A minibinder at a greasy site on a cobalamin biosynthesis protein

Let's begin with a methionine. It sat on a loop of our target, a bifunctional adenosylcobalamin biosynthesis protein from Gammaproteobacteria, in a greasy stretch with an isoleucine, a valine and a proline. Facing it was a helical minibinder of 74 residues. Nobody measured binding here; every structure and every effect I describe came from computational prediction.

Here is the target: MTKHVELILGGARSGKSTLAEQRAQNWLESGSVKELIYVATAQSKDEEMAERIAHHQASRLSCWNVIECPWDIVPIIANLSSSQCALVDCLTLWLTHGLCEVEFAEYEKQKSQLVTALQVTKGKVILVSNEVGHGIVPMGALSRQFVDESGRLHQDIAAVADHVDFVMAGLALNLKK

And here is the starting binder: NILKELKRLYLIMFIYLFDSDDDDDVEYAMDRLENLIERGEDEKYDEEYEEEAKETYKEAKELFRRLIRRMRRR

This is the structural model for those sequences.
Amino acid sequence: MTKHVELILGGARSGKSTLAEQRAQNWLESGSVKELIYVATAQSKDEEMAERIAHHQASRLSCWNVIECPWDIVPIIANLSSSQCALVDCLTLWLTHGLCEVEFAEYEKQKSQLVTALQVTKGKVILVSNEVGHGIVPMGALSRQFVDESGRLHQDIAAVADHVDFVMAGLALNLKK
Amino acid sequence: NILKELKRLYLIMFIYLFDSDDDDDVEYAMDRLENLIERGEDEKYDEEYEEEAKETYKEAKELFRRLIRRMRRR
Repeated sequence: MTKHVELILGGARSGKSTLAEQRAQNWLESGSVKELIYVATAQSKDEEMAERIAHHQASRLSCWNVIECPWDIVPIIANLSSSQCALVDCLTLWLTHGLCEVEFAEYEKQKSQLVTALQVTKGKVILVSNEVGHGIVPMGALSRQFVDESGRLHQDIAAVADHVDFVMAGLALNLKK
Repeated sequence: NILKELKRLYLIMFIYLFDSDDDDDVEYAMDRLENLIERGEDEKYDEEYEEEAKETYKEAKELFRRLIRRMRRR
């Protein structure tokens, strides 16, 4: 058992969620963790649209304890035991919720607290997120805000993460080891 | 409430749509976006939200136009 934080980036349909799930399942099989927690950030009212477009599907085999949590993920991460792994799928929808539904002061607080939680957690965490800074042209203020906010969050998380991969066509390119 | 729904749908489509080759997904999303644009144009907003609403609808309409152009290139 060891603390370990991974950030997995990629585009839609890149295979990033599948790779994240397989990595966590390998830890369970090897005995590095005893429990897998899948943290689903999609909102139920938009879940059909998100699944159709974003392909946010987790393998929900009996080995996963699924928690639907659109926003309040910090306590889940901070309170992990050394025998637990949390897969957060995904930061993209988490940020979307924050930008659309949450008061700005609380939004900023939660982003900062997420980074702190990643530093203090005792367990393993995999965070999945879309890379949107390449090839996507902002169309106005809202899309520009999302690109800026996701880019900043990814940098902050990457700075404290133990491992960062970029996934394309189902293949991982290691950015930080 | 319509404004929040529009913002969320817009961001989801903006983030994910350029990677989708599934015309049915694109058409489904466009139908929803058009519906929210039409419903929202009839809404009255307090002065403090009027500028945000105007910008949001402008971005949503631009996304809709881009999607029509993308589908026509097929």

The binder's first helix laid Leu11, Ile12, Phe14, Ile15 and Tyr16 across a largely nonpolar surface. Its second helix met the target's Met49 and Arg52, and its third met our methionine, Met139. A script chose the edits, and each step was compared with the best design up to that point, which I'll call the parent sequence.

We started with leucine in place of Phe14, in the first helix. The change was predicted to be about neutral for binding, so the parent sequence stayed. The ring had spread over the target's loop from Ile136 to Met139 and reached Ser143 and Val147. Leucine kept only Ile136 and Met139, and the binder's Tyr10 lost its hydrogen bond to Ser143. Apparently a smaller greasy side chain covered enough of the loop.

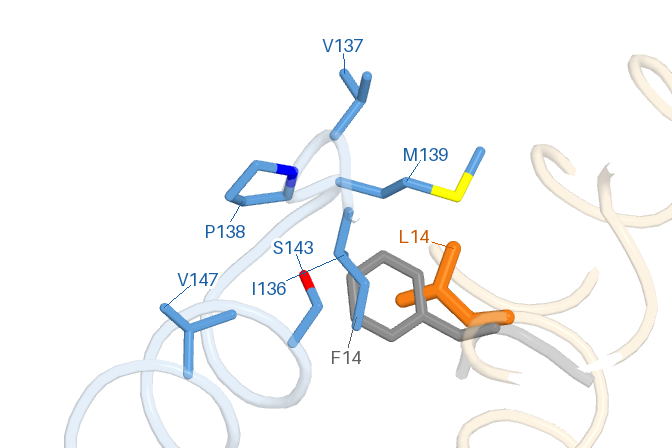
Leucine in place of Phe14 near the target's Ile136, Met139 and Val147, with the old side chain gray, the new one orange and target residues blue. Throughout, dashed lines are the polar contacts of just the one model drawn; the text counts only contacts that most of the models share.

Next came tryptophan in place of Ile15, in the first helix, and arginine in place of Asp24, in the second. With these in place, the binder was expected to bind far worse, and both were dropped. Ile15 had rested against the target's Thr92, Asn130 and Phe146, while Asp24 only grazed Arg52. No reliable pose emerged. Tryptophan may have been too bulky, or the new arginine repelled by Arg52; we can't separate the two.

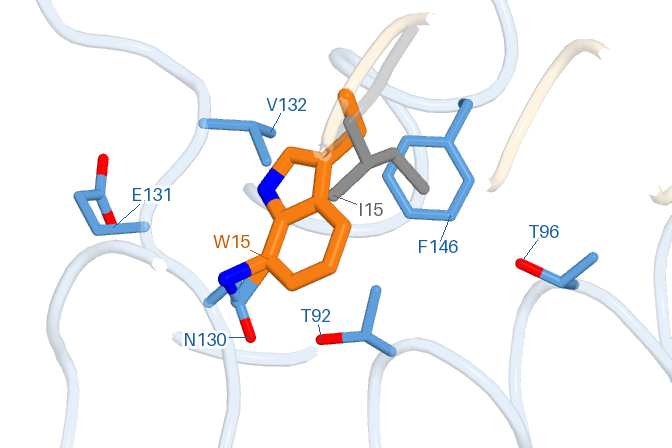
Tryptophan in place of Ile15, with the target's Thr92, Asn130 and Phe146.

The third step put leucine in place of Lys7, in the first helix, and isoleucine in place of Asp19, in the loop after it. For this binder, the modelled association was strongly disfavored relative to the parent sequence, which we kept. Lys7 had leaned on the target's Leu142, and Asp19 had no lasting contact. The complex could not be placed with confidence. Both edits traded charge for grease, but the contacts don't tell us which mattered.

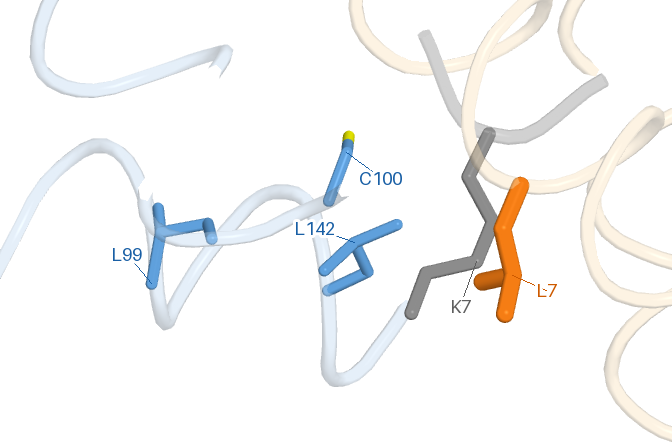
Leucine in place of Lys7, with the target's Leu99, Cys100 and Leu142.

Then came alanine in place of Arg66, in the third helix. This change was computed to leave binding much as it was, and it was not adopted. The arginine had lain against the target's Met139. Alanine lost that contact, as did the binder's Glu62, while salt bridges appeared from the binder's Arg8 and Asp21 to the target's Glu101 and Arg13. Arg66 therefore looked dispensable.

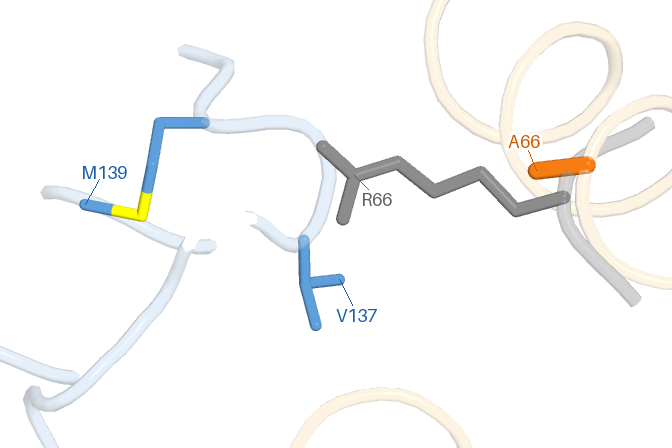
Alanine in place of Arg66, with the target's Val137 and Met139.

Back in the first helix, we had arginine in place of Leu11. With it, the binder was predicted to bind worse, so leucine stayed. Leucine had nestled among the target's Thr96, Leu142 and Phe146, whereas the arginine version found no dependable pose. Burying a charge in such greasy surroundings costs it its water, which probably explains the result.

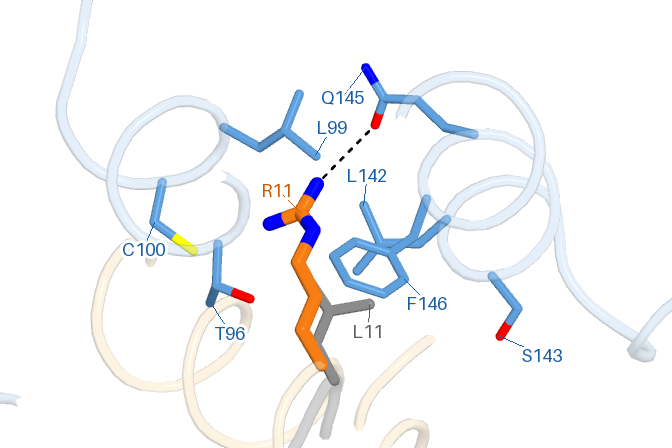
Arginine in place of Leu11, with the target's Thr96, Leu142 and Phe146.

One position along, step six put phenylalanine in place of Ile12. For the binder carrying it, the predicted association was favored, and this became the parent sequence. Isoleucine had reached only the target's Leu93. The ring kept that contact and extended to Met49, Ala50, Ile53 and Ala54, along a target helix. Elsewhere, the binder's Tyr16 let go of Ile53 and Ala29 of Met49, while Phe18 picked up Met139. Arg8 bridged to the target's Glu101, though it also neared the like-charged Lys45. I infer that the ring filled nonpolar space that isoleucine had left open.

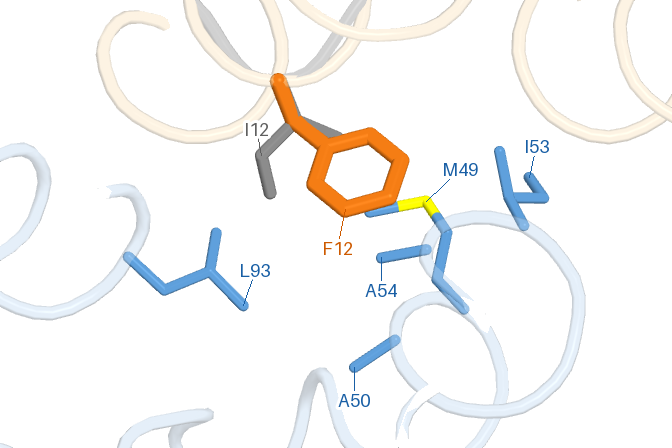
Phenylalanine in place of Ile12, with the target's Met49, Ala50, Ile53, Ala54 and Leu93.

Still in the first helix, we saw glutamine in place of Glu5 and threonine in place of Ile15. The changes were predicted to hurt binding badly and were discarded. Glu5 had formed a salt bridge with the target's Lys45; glutamine merely brushed Glu47. Threonine kept Thr92 and Phe146, reached Val132 and made a backbone hydrogen bond to Asn130. That new bond evidently did not compensate, whether the cost lay in the missing charge or the smaller, more polar side chain.

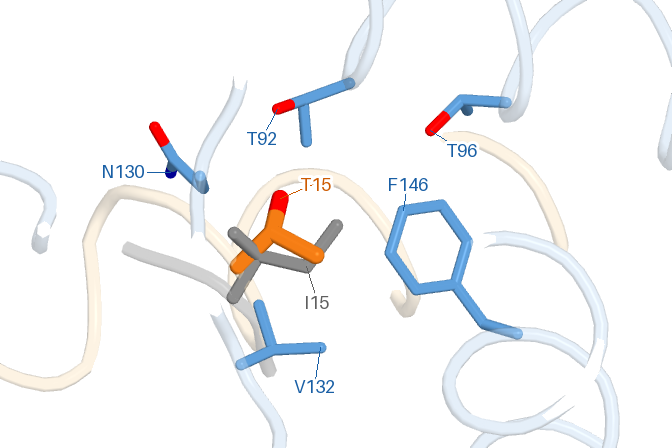
Threonine in place of Ile15, with the target's Thr92, Asn130, Val132 and Phe146.

Step eight put serine in place of Asp19, in the loop, and methionine in place of Arg66, in the third helix. With both, the binder was expected to bind worse, and neither was retained. Position 19 stayed clear of the target, methionine lost arginine's by now faint contact with Met139, and the binder's Phe18 left Met139 too. Those contacts explain little. Since alanine had been tolerated at 66, one might suspect Asp19 of shaping the loop, but it was never changed alone.

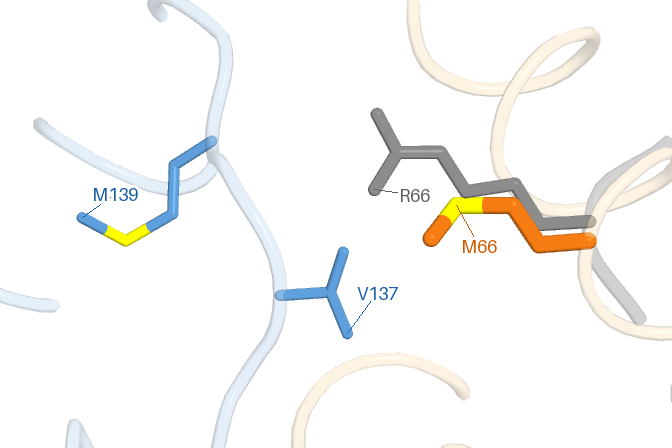
Methionine in place of Arg66, with the target's Val137 and Met139.

Next was methionine in place of Ile15, by itself. The computed association was strongly disfavored, so the parent sequence stood. Methionine held on to the target's Thr92 and Phe146 but not Asn130. The binder's Tyr16 lost its hydrogen bond to Asn130, and both it and Phe12 came away from Ala54. Being greasy was apparently not enough: isoleucine's compact, branched shape may have seated its neighbors too.

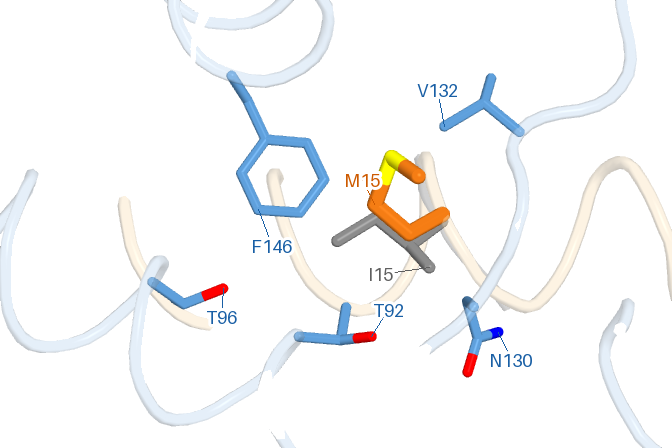
Methionine in place of Ile15, with the target's Thr92, Asn130 and Phe146.

Step ten combined arginine in place of Leu11 with tyrosine in place of Phe14. These changes were predicted to hurt binding severely, and we left them behind. Leucine had been against the target's Leu142 and Phe146, and phenylalanine over the Met139 loop; now no trustworthy pose remained. Arginine had already been costly alone, so we can't say what tyrosine's hydroxyl contributed.

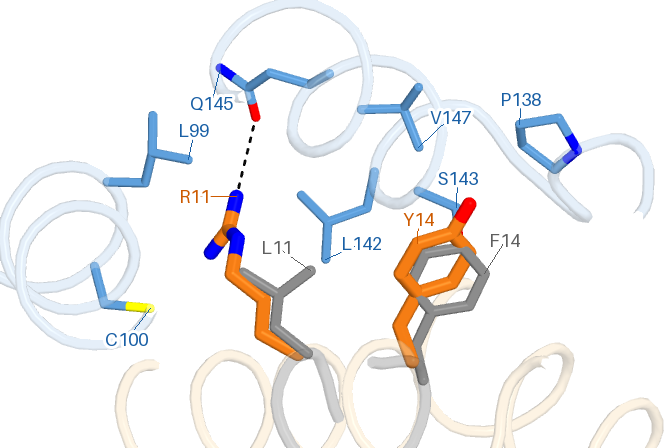
Tyrosine in place of Phe14 and arginine in place of Leu11, with the target's Pro138, Leu142, Ser143 and Val147.

Then came methionine in place of Leu11 and, in the third helix, asparagine in place of Glu59. With this pair, the binder was modelled to bind far worse, and the parent sequence remained. Methionine kept leucine's partners and added the target's Ser143. Glutamate had hydrogen-bonded to the backbone of Ala141 and Leu142, but the shorter, uncharged asparagine hardly reached the target. The binder's Tyr16 again lost its bond to Asn130. A carboxylate suits the exposed amides at the start of a helix, so I suspect its loss, though neither edit was isolated.

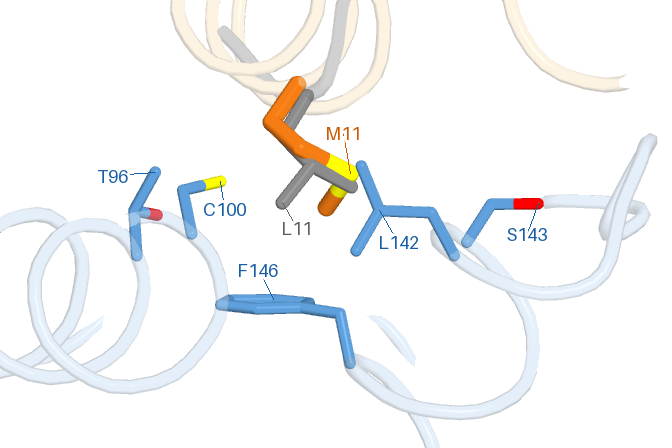
Methionine in place of Leu11, with the target's Thr96, Leu142, Ser143 and Phe146.

Also in the third helix, step twelve put arginine in place of Glu62 and phenylalanine in place of Leu63. For the binder carrying both, association was predicted to be favored, and they entered the parent sequence. Old and new residues alike lay against the target's Met139, but arginine added a hydrogen bond to its backbone. The binder's Glu59 also reached Met139, and Phe18 gained Ile136 and Val137. Arginine can donate to a backbone carbonyl, and aromatic rings sit well against methionine, so either or both may have helped.

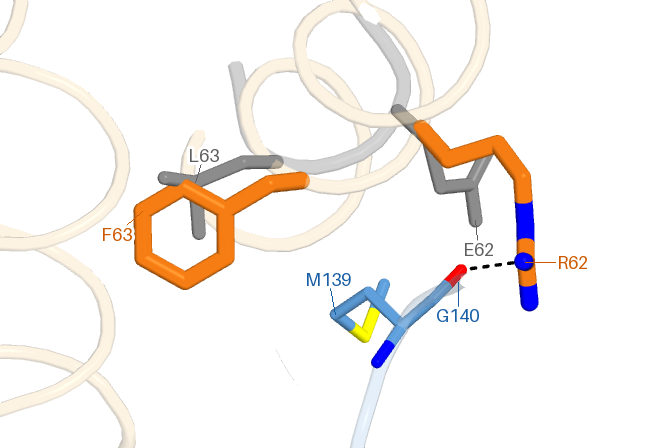
Arginine in place of Glu62 and phenylalanine in place of Leu63, with the target's Met139 and Gly140.

We then had alanine in place of Leu9, in the first helix, and tryptophan in place of Tyr28, in the second. The changes were computed to hurt binding greatly and were set aside. Both original residues had touched the target's Met49, and tyrosine had also lain along Arg52 and Ile53 and hydrogen-bonded to Glu48. Alanine scarcely reached Met49, and tryptophan held no stable contact. The pose shifted, taking the binder's Phe12 off Ala50 and Ile53. Either edit could have loosened the grip on that helix.

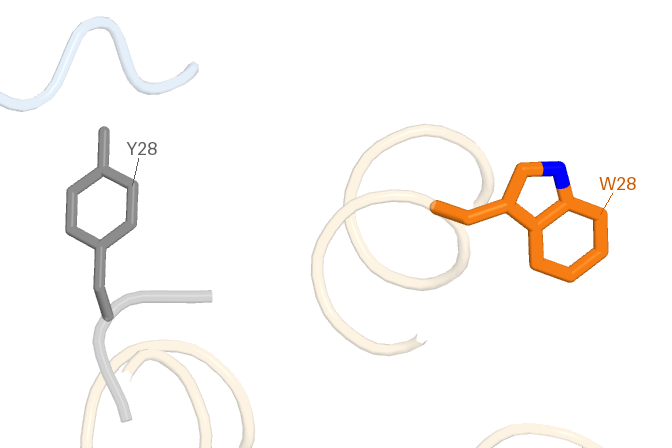
Tryptophan in place of Tyr28, with the old binder laid onto the new pose and no target residue close enough to draw.

Step fourteen revisited methionine in place of Ile15, on the newer parent sequence. With it, the binder was again expected to bind far worse, so isoleucine stayed. Methionine once more kept the target's Thr92 and Phe146 and lost Asn130. This time the pose moved, and the binder's Leu9 left Met49 and Phe12 left Ala50. The repeat strengthened the case that shape mattered here.

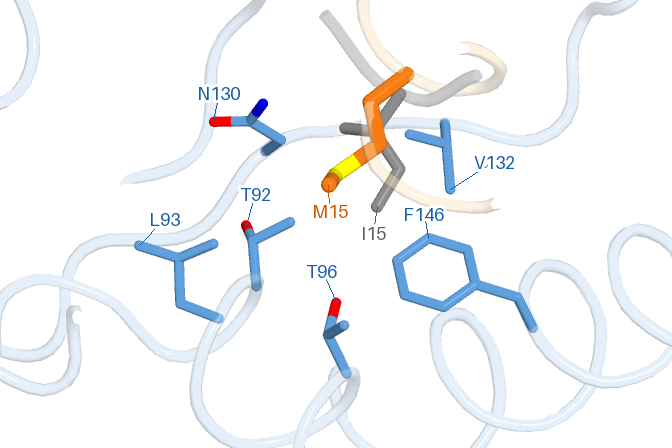
Methionine in place of Ile15, with the target's Thr92, Leu93, Asn130 and Phe146.

Then came proline in place of Lys4, early in the first helix, and alanine in place of Phe63, in the third. For this binder, the predicted association was heavily disfavored, and both edits were rejected. Proline still touched the target's Glu101, as lysine had, but alanine no longer reached Met139. The binder's Phe14 also slipped off Ile136 and Pro138. Losing the ring may have loosened the hold on that loop, although proline could also have disturbed the helix.

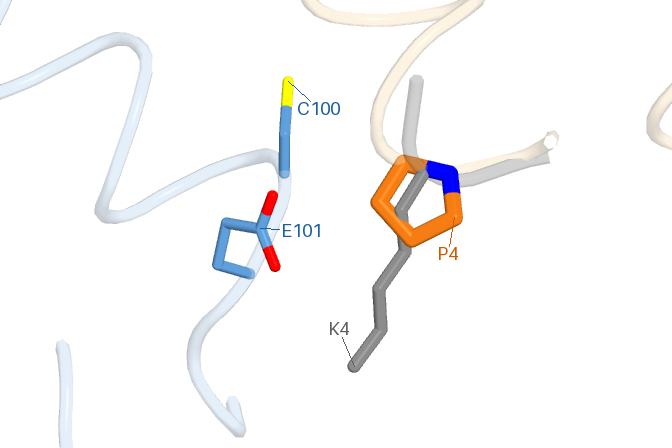
Proline in place of Lys4, with the target's Cys100 and Glu101.

So the best design came from step twelve, carrying phenylalanine in place of Ile12, arginine in place of Glu62 and phenylalanine in place of Leu63. It was predicted to bind far better than the starting binder, with a confidently modelled interface.

Here is its sequence: NILKELKRLYLFMFIYLFDSDDDDDVEYAMDRLENLIERGEDEKYDEEYEEEAKETYKEAKRFFRRLIRRMRRR

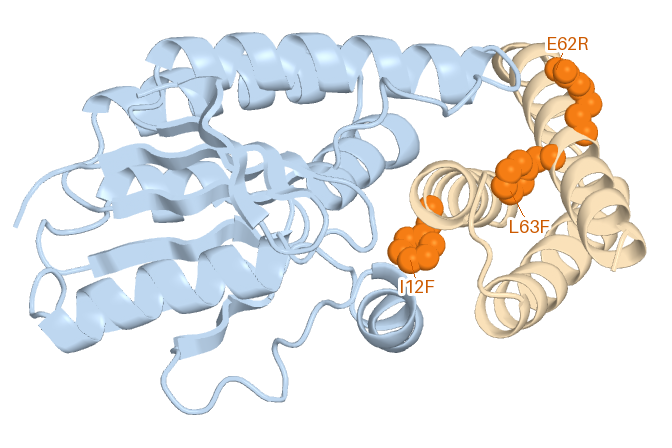
The final complex, target pale blue and binder pale orange, with side chains that differ from the start as orange spheres.

What, then, did this target want? The predictions favored a greasy, closely fitted first helix on the binder: leucine at 11 against the target's Leu142 and Phe146, an aromatic ring at 12 between Leu93 and Ile53, and branched isoleucine at 15, beside a Tyr16 that hydrogen-bonded to Asn130. Position 14 accepted phenylalanine or leucine, and Arg66 could be trimmed to alanine.

Around that core, on evidence from paired edits, they favored keeping the binder's Leu9 and Tyr28 against the target's Met49, and its Glu59 on the backbone of Ala141 and Leu142. They argued against a positive charge at 11 and methionine at 15 and, less certainly, against other replacements for Ile15 or the loss of Asp19. And for the target's Met139, where we began, they favored arginine at 62 and phenylalanine at 63 together, bonding to its backbone and covering its side chain.